# Side-chain requirements for a minibinder against an HxlR-family regulator

A site that mixes charged arginines with aromatic, valine and proline side chains poses a problem for any binder, which must cover nonpolar surface while accommodating the charges beside it. The target here, an HxlR-family transcriptional regulator from Actinomycetes, presented such a site to a 65-residue minibinder.

Target sequence: MDTALEGASPSWAATYRRDCPSRTVIEVLANKWALYVLGALRRYDRPMRFNELRRLLDGITQKMLTQTLRALERDGLVSRTVYPTVPPRVEYGLTELGVGAGQLTSAIAEWSAENAQKIATARRAFDGRATVEPAPLQ

Starting binder sequence: SLFDEFVQDPDLDPDMRARLRRAAEIYVAAGGKNATEAERAEIFNLLKGNDYLYDLFEDYAKRAQ

In silico complex, binder last:
């Protein structure tokens, strides 16, 4: 139920309300495996099988990929097509809504690639302060 | 057997393996793509609910041809 009141709060504050539908979708997209699935489907731009996705997403378990795909399908970002052939075949692809969400994964990936060295430098500086005492003064 | 040699995935619990084996048995006995509607439905019922099994069965069926 959307209870946002026009003129009562800024539109960005309405987005973060507990009962706002946008918050639910943001919570799904905050799952790193959801972002990785959307990114893989966008990058390869074709329907993919379960095990194709599993192989691309190093470290994902069968249970986690199942849960992630189910959530993305429930939210309308991924389509699941079952071909009732013999043998049967199941494929996952992006919906039109999912293509839009996939653009967000590209922006995250680009920002991350551009800033990875800065982040690594900050981590090294933090870890150095946390674990190493300065040499005694002479 | 071909099934036993092919399907040695550590993510398969005994129930999943039994379902996949039964689907493979039906597929071979039916002559592959010549499976009747009842045989296709039984294969579907054995595999549904786990898309990992669908993929493994498809890979097996390609090699069993």
């Amino acid at each position: 139920m959307d209870t946002a009141l026009e003129g009562a709060s800024p539109s960005w504050a309405a987005t973060y309300r507990r009962d706002c539908p946008s918050r639910t979708v943001i919570e799904v997209l905050a799952n790193k495996w959801a972002l990785y699935v959307l990114g893989a489907l966008r990058r390869y731009d074709r329907p993919m099988r379960f095990n194709e996705l599993r192989r691309l997403l190093d470290g994902i378990t069968q249970k986690m990929l199942t849960q992630t795909l189910r959530a993305l399908e429930r939210d309308g970002l991924v389509s699941r097509t079952v071909y009732p052939t013999v043998p049967p075949r199941v494929e996952y692809g992006l919906t039109e809504l999912g293509v839009g969400a996939g653009q967000l994964t590209s922006a995250i990936a680009e920002w991350s690639a551009e800033n990875a060295q800065k982040i690594a430098t900050a981590r090294r500086a933090f870890d150095g302060r946390a674990t190493v005492e300065p040499a005694p003064l002479q | 057997s071909l099934f036993d040699e092919f399907v040695q995935d550590p993510d398969l619990d005994p129930d999943m393996r039994a379902r996949l084996r039964r689907a493979a048995e039906i597929y071979v006995a039916a002559g592959g793509k010549n499976a009747t509607e009842a045989e296709r439905a039984e294969i579907f019922n054995l595999l549904k609910g786990n898309d990992y099994l669908y993929d493994l069965f498809e890979d097996y069926a390609k090699r069993a041809q």

All structures and outcomes described here were computational predictions, and none was checked by experiment. Each step made one or more replacements in the baseline, meaning the best design up to that point.

## The central contacts of helix 4

The binder replacement D51R sent predicted binding sharply down from the starting baseline. Asp51, in helix 4, had formed a salt bridge with target Arg80, hydrogen-bonded to Tyr92 and rested against Phe50 and Tyr92. The variant could not be placed reliably on the target, plausibly because a positive side chain was repelled by Arg80. Asp51 was retained.

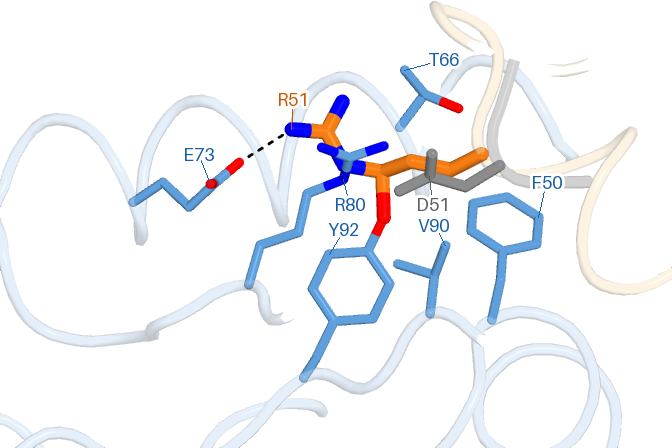
D51R near target Phe50, Arg80 and Tyr92, with the old side chain in gray, the new one in orange and target residues in blue. Here and below, any dashes link polar atoms that lie close in one sampled model; some don't hold up in repeat predictions, and the text doesn't count them.

Modelling Y52L suggested much better binding, and this variant became the baseline. Binder Tyr52 had lain against target Phe50, Asn51 and Gln62, and leucine kept the contacts with Phe50 and Gln62. Elsewhere, binder Asp9 gained a salt bridge with target Arg54. The smaller nonpolar side chain may have let the binder settle more comfortably into the site.

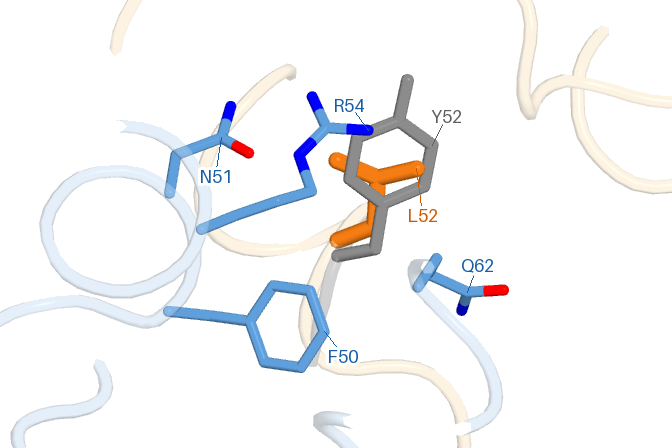
Y52L beside target Phe50, Asn51, Arg54 and Gln62.

After Y54M and E58D together, the binder showed a large loss in predicted affinity, and neither was kept. Binder Tyr54 had covered target Pro88 and Val90, whereas methionine reached only Val90. Asp58 preserved the salt bridges to target Arg49 and Arg89 and the contact with Pro87, but no longer packed against Arg89. Gains elsewhere, including a hydrogen bond from binder Asp11 to the target Gln62 backbone, did not compensate. Either replacement could have contributed to the loss.

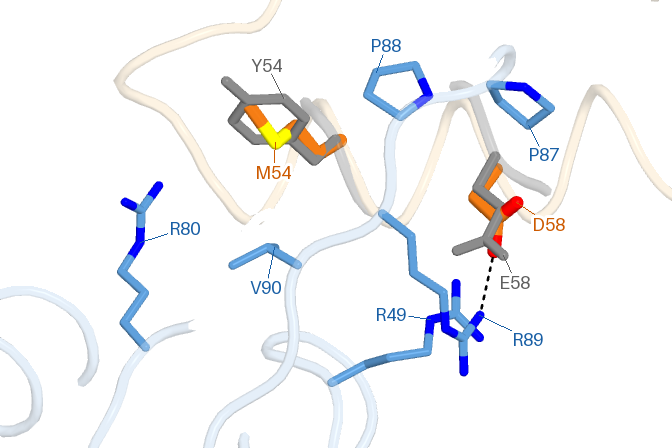
Y54M and E58D with target Arg49, Pro87, Pro88, Arg89 and Val90.

The computed consequence of Y54V with E58K was greatly weakened binding, so the baseline stood. No dependable bound arrangement emerged. Valine removed the ring that had covered target Pro88 and Val90, and lysine reversed a charge that had paired with Arg49 and Arg89. Both were plausible liabilities, but the step did not separate them.

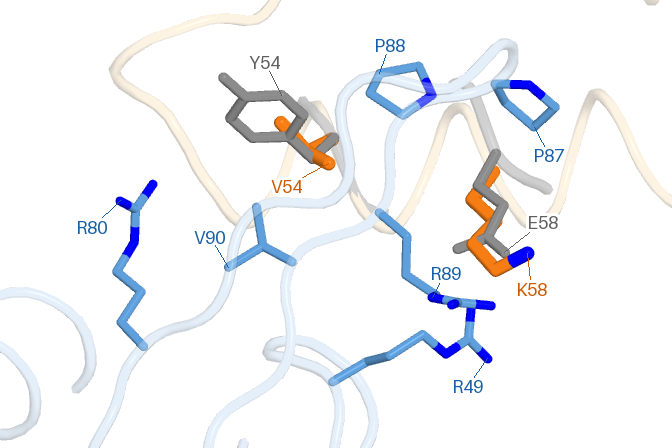
Y54V and E58K near target Arg49, Pro88, Arg89 and Val90.

With E58Q alone, the binder was expected to bind worse, and the replacement was dropped. Glutamine still lay against target Pro87 and Arg89 but formed neither salt bridge, and binder Asp55 lost a backbone hydrogen bond to target Arg49. Because glutamine is close to glutamate in size, the result pointed to a role for the negative charge.

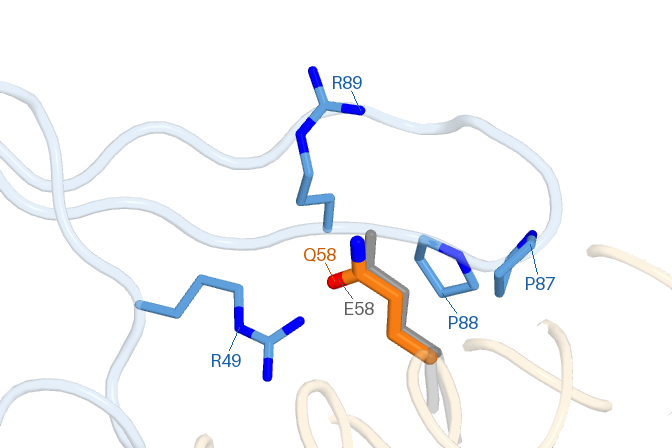
E58Q facing target Arg49, Pro87 and Arg89.

## The loops and the faces of helices 3 and 4

Predicted binding strength for the G49D variant seemed level with the baseline, which stayed unchanged. Binder Gly49, in the loop before helix 4, had made no steady target contact. Aspartate only grazed target Arg70, apparently too little for the added charge to matter.

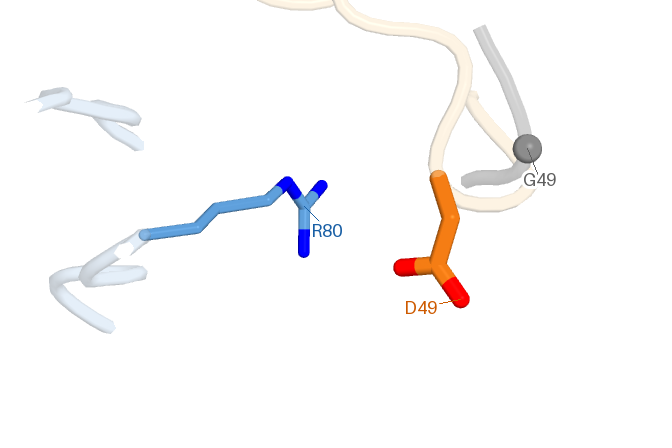
G49D shown with target Arg80.

Combining M16G, R40K and A64L moved predicted binding up, and all three entered the baseline. In helix 3, binder Lys40 rested on target Val86 as arginine had. Positions 16 and 64, in helices 2 and 4, had no lasting target contact before or after. The contacts did not explain the gain, and no single replacement could be credited.

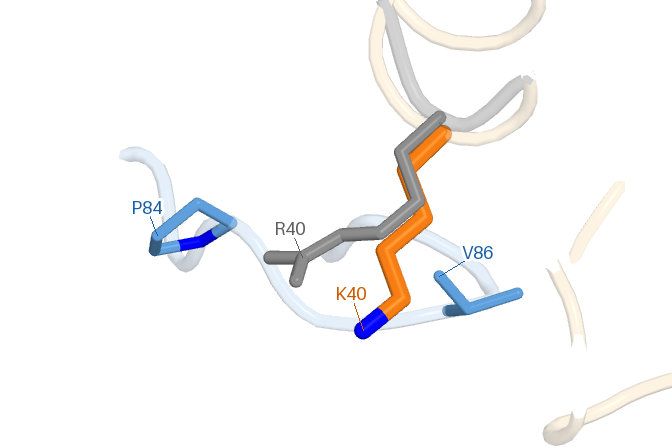
R40K beside target Pro84 and Val86.

Evaluation of K33Y, L52I and D55N together suggested far poorer binding in the model, and the set was discarded. The variant had no reliable placement on the target. Previously, binder Lys33 had only brushed target Val86 from a loop, Leu52 had contacted target Phe50 and Gln62, and Asp55 had hydrogen-bonded to the backbone of target Phe50 and Asn51. Neutralizing that hydrogen-bond acceptor or moving the branch point at position 52 could have disturbed the fit, although neither was tested alone.

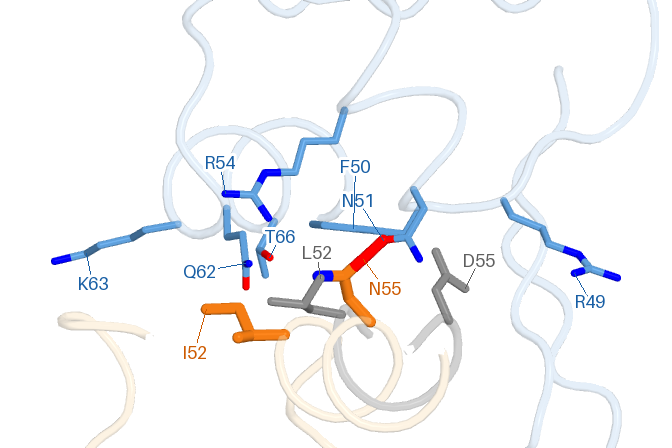
L52I and D55N among target Arg49, Phe50, Asn51 and Gln62.

After G32A, N50A and E58D, computed affinity fell far below the baseline, and none was carried forward. Binder loop position 32 remained in marginal contact with target Val86. In the loop before helix 4, Ala50 could not make the hydrogen bond that Asn50 had formed with target Gln62. Asp58 again kept its salt bridges but lost packing against target Arg89. These losses may have acted together.

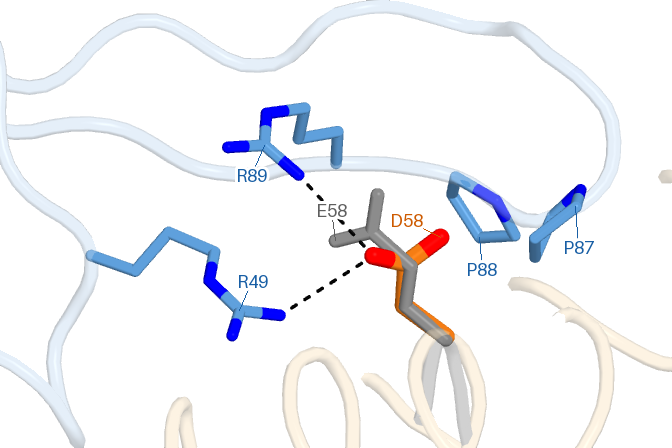
E58D with target Arg49, Pro87, Pro88 and Arg89.

The predicted consequence of F44Y with Y54F was strengthened binding, and the pair joined the baseline. Binder position 44, in helix 3, gained a hydroxyl and still contacted target Val82. Position 54 lost its hydroxyl and still covered target Pro88 and Val90, so the ring alone appeared sufficient for that nonpolar patch. The unchanged contacts did not reveal which replacement helped, or why.

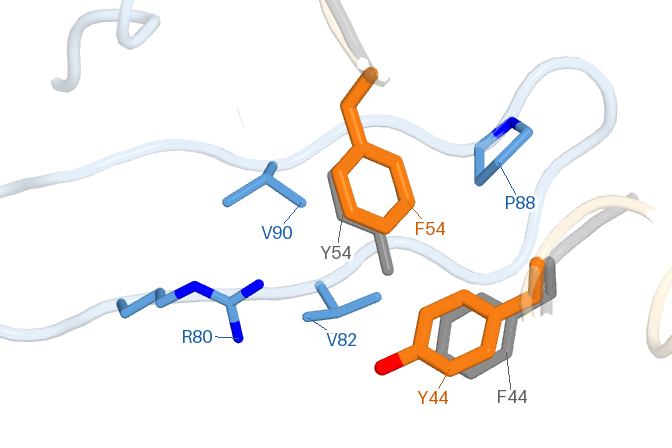
F44Y and Y54F near target Arg80, Val82, Pro88 and Val90.

## The target's proline-rich loop and adjoining surface

When E58D was made alone, the binder was predicted to bind worse, and Glu58 stayed. In this baseline, aspartate retained the salt bridge to target Arg49 but lost the one to Arg89, along with packing against Pro87 and Arg89. Binder Lys62 also came near the like charge of target Arg49. Taken with E58Q, this suggested that the position needed both the reach and the charge of glutamate.

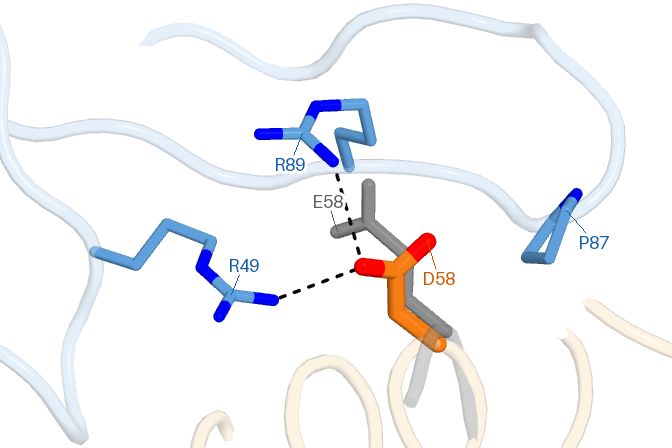
E58D facing target Arg49, Pro87 and Arg89.

Modelled binding strength for the Y27E variant seemed lower than for the baseline, so it was set aside. Binder Tyr27, in helix 2, had leaned on target Val86, whereas glutamate made no steady contact. Although the site was rich in arginine, the local partner was nonpolar and probably offered little to a carboxylate.

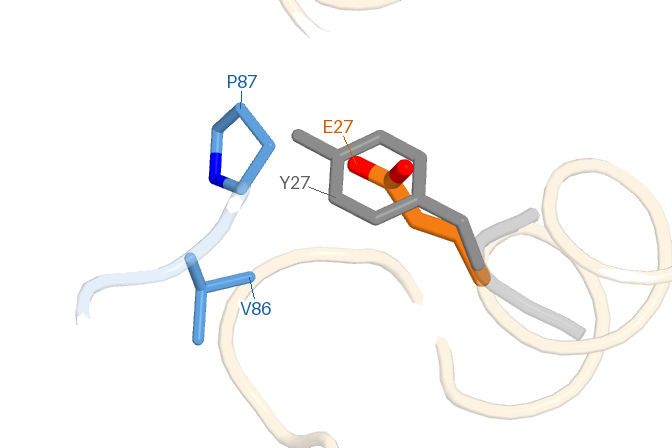
Y27E beside target Val86 and Pro87.

Together, I43M, D51S and L52A drove predicted binding far down and were rejected. Binder Ile43 had rested on target Pro88, while methionine merely skimmed Val86. Ser51 hydrogen-bonded to target Arg80 and Tyr92 but could not form the salt bridge, and Ala52 met target Phe50 and Gln62 with a much smaller side chain. Binder Asp11 and Leu47 also lost their packing against target Gln62 and Pro88, respectively. Lost charge pairing and reduced nonpolar coverage were both possible causes.

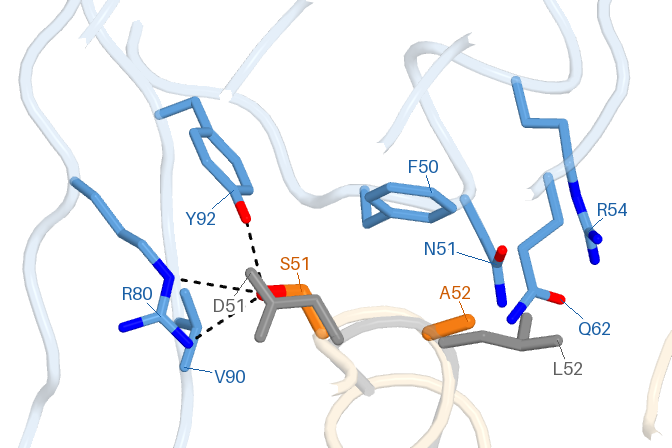
D51S and L52A among target Phe50, Gln62, Arg80 and Tyr92.

Modelling Y27N suggested poorer binding, and tyrosine was retained. Asparagine at this binder position scarcely reached target Val86. Since a neutral and an acidic replacement had both fared worse, loss of the ring's packing was a simpler explanation than charge.

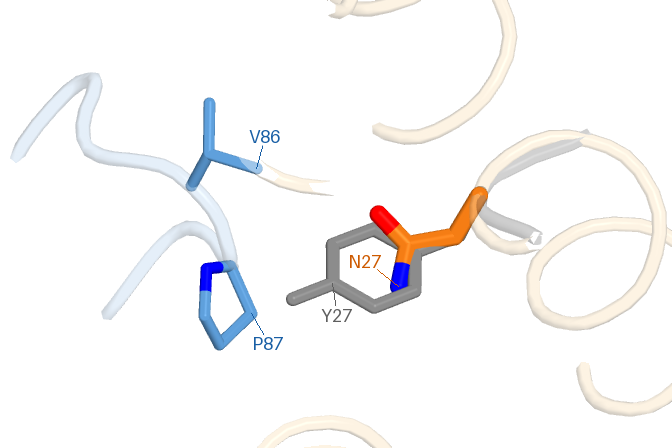
Y27N beside target Val86 and Pro87.

After D59Q and A61M in helix 4, the binder showed a large drop in expected affinity, leaving the baseline in place. Binder Asp59 had formed a salt bridge with target Arg49, whereas glutamine only brushed Asn51 and Arg55. Ala61 had fitted against target Pro87, but methionine found no stable contact, perhaps because it was too large. Binder Asp55 gained a salt bridge to target Arg49, while Glu58 lost its bridge to target Arg89. The individual effects remained unresolved.

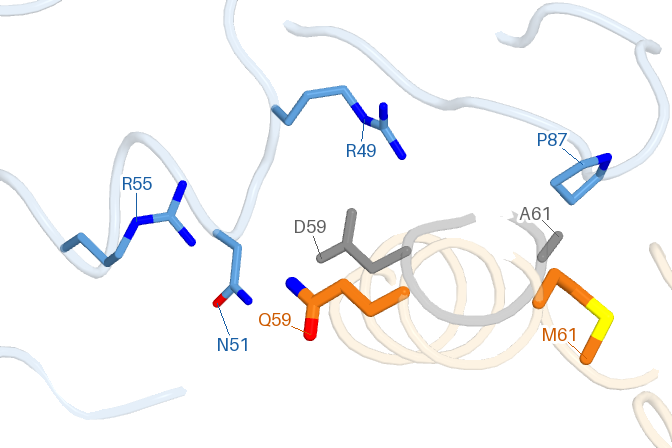
D59Q and A61M with target Arg49, Asn51, Arg55 and Pro87.

The computed consequence of L47N was weakened binding, so leucine was kept. Binder Leu47, in helix 3, had packed against target Pro88, and asparagine lost that contact. A polar amide was probably a poorer partner for the hydrocarbon face of the proline ring.

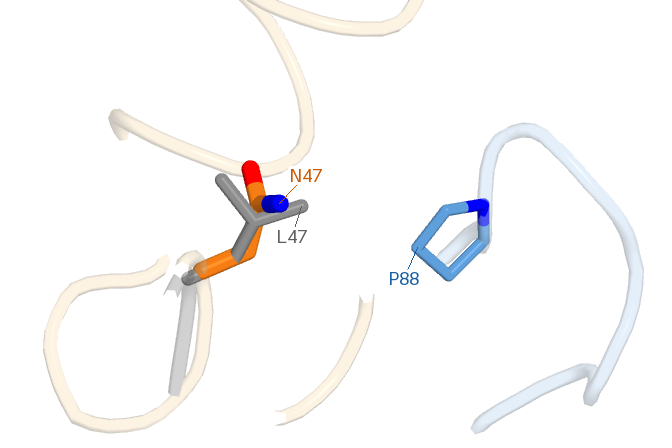
L47N next to target Pro88.

## The binder's N-terminal loop

With D11G, the binder was predicted to bind about equally well, and the baseline was not changed. Binder Asp11 had formed a salt bridge with target Arg54 and lain against Gln62, while glycine made only glancing contact with either. This salt bridge apparently contributed little, possibly because binder Asp9 also paired with Arg54 in the baseline.

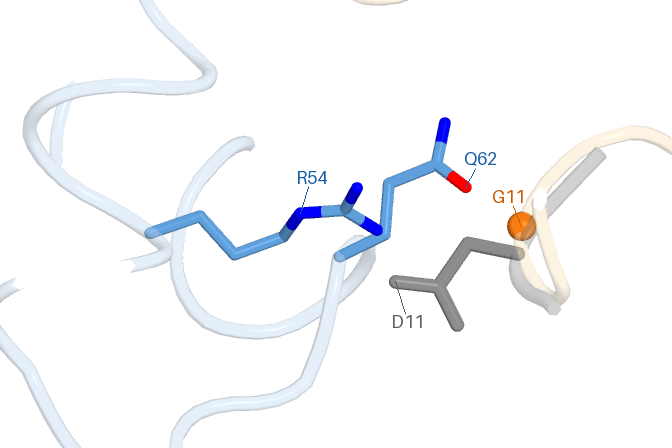
D11G near target Arg54 and Gln62.

## The interface as a whole

The best design carried M16G, R40K, F44Y, Y52L, Y54F and A64L. Its predicted binding was far better than that of the starting design, and its interface was modelled with confidence.

Final binder sequence: SLFDEFVQDPDLDPDGRARLRRAAEIYVAAGGKNATEAEKAEIYNLLKGNDLLFDLFEDYAKRLQ

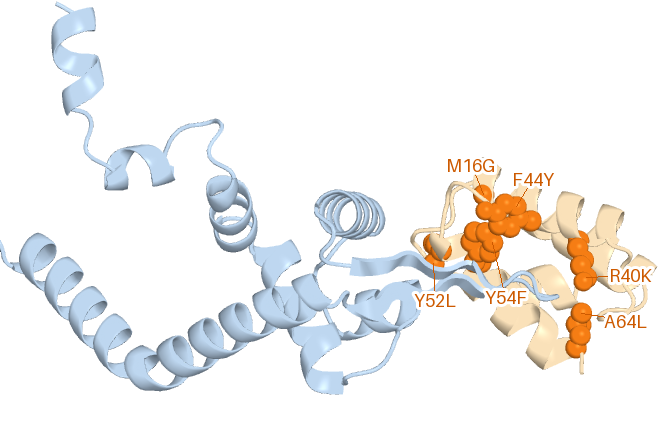
The final complex, with the target in pale blue, the binder in pale orange and side chains that differ from the start as orange spheres.

The predictions favored a binder whose helix 4 set acidic side chains against the target's arginines. The clearest cases were binder Asp51, paired with target Arg80 and Tyr92, and binder Glu58, which reached both Arg49 and Arg89 of the target. Binder Asp55, at the backbone of target Phe50 and Asn51, Asp59, at target Arg49, and Asn50, at target Gln62, extended this polar network, although they were replaced only in combinations.

Nonpolar fit appeared to matter alongside charge. Leucine was strongly preferred to tyrosine at binder position 52, against target Phe50 and Gln62. The target surface from Val82 to Val90 was best covered by aromatic rings at binder positions 27, 44 and 54, together with Ile43, Leu47, Phe57 and the small Ala61. Of these, only Tyr27 and Leu47 were supported by single replacements.

The predictions argued against a positive charge at binder position 51, a shorter or neutral side chain at 58, and small polar or acidic replacements for the packing residues, as tried at 27 and 47. Acidic groups at loop positions 11 and 49 made little difference. Overall, they favored negative charge on helix 4 where it could reach an arginine, and nonpolar surface where the target presented valine and proline.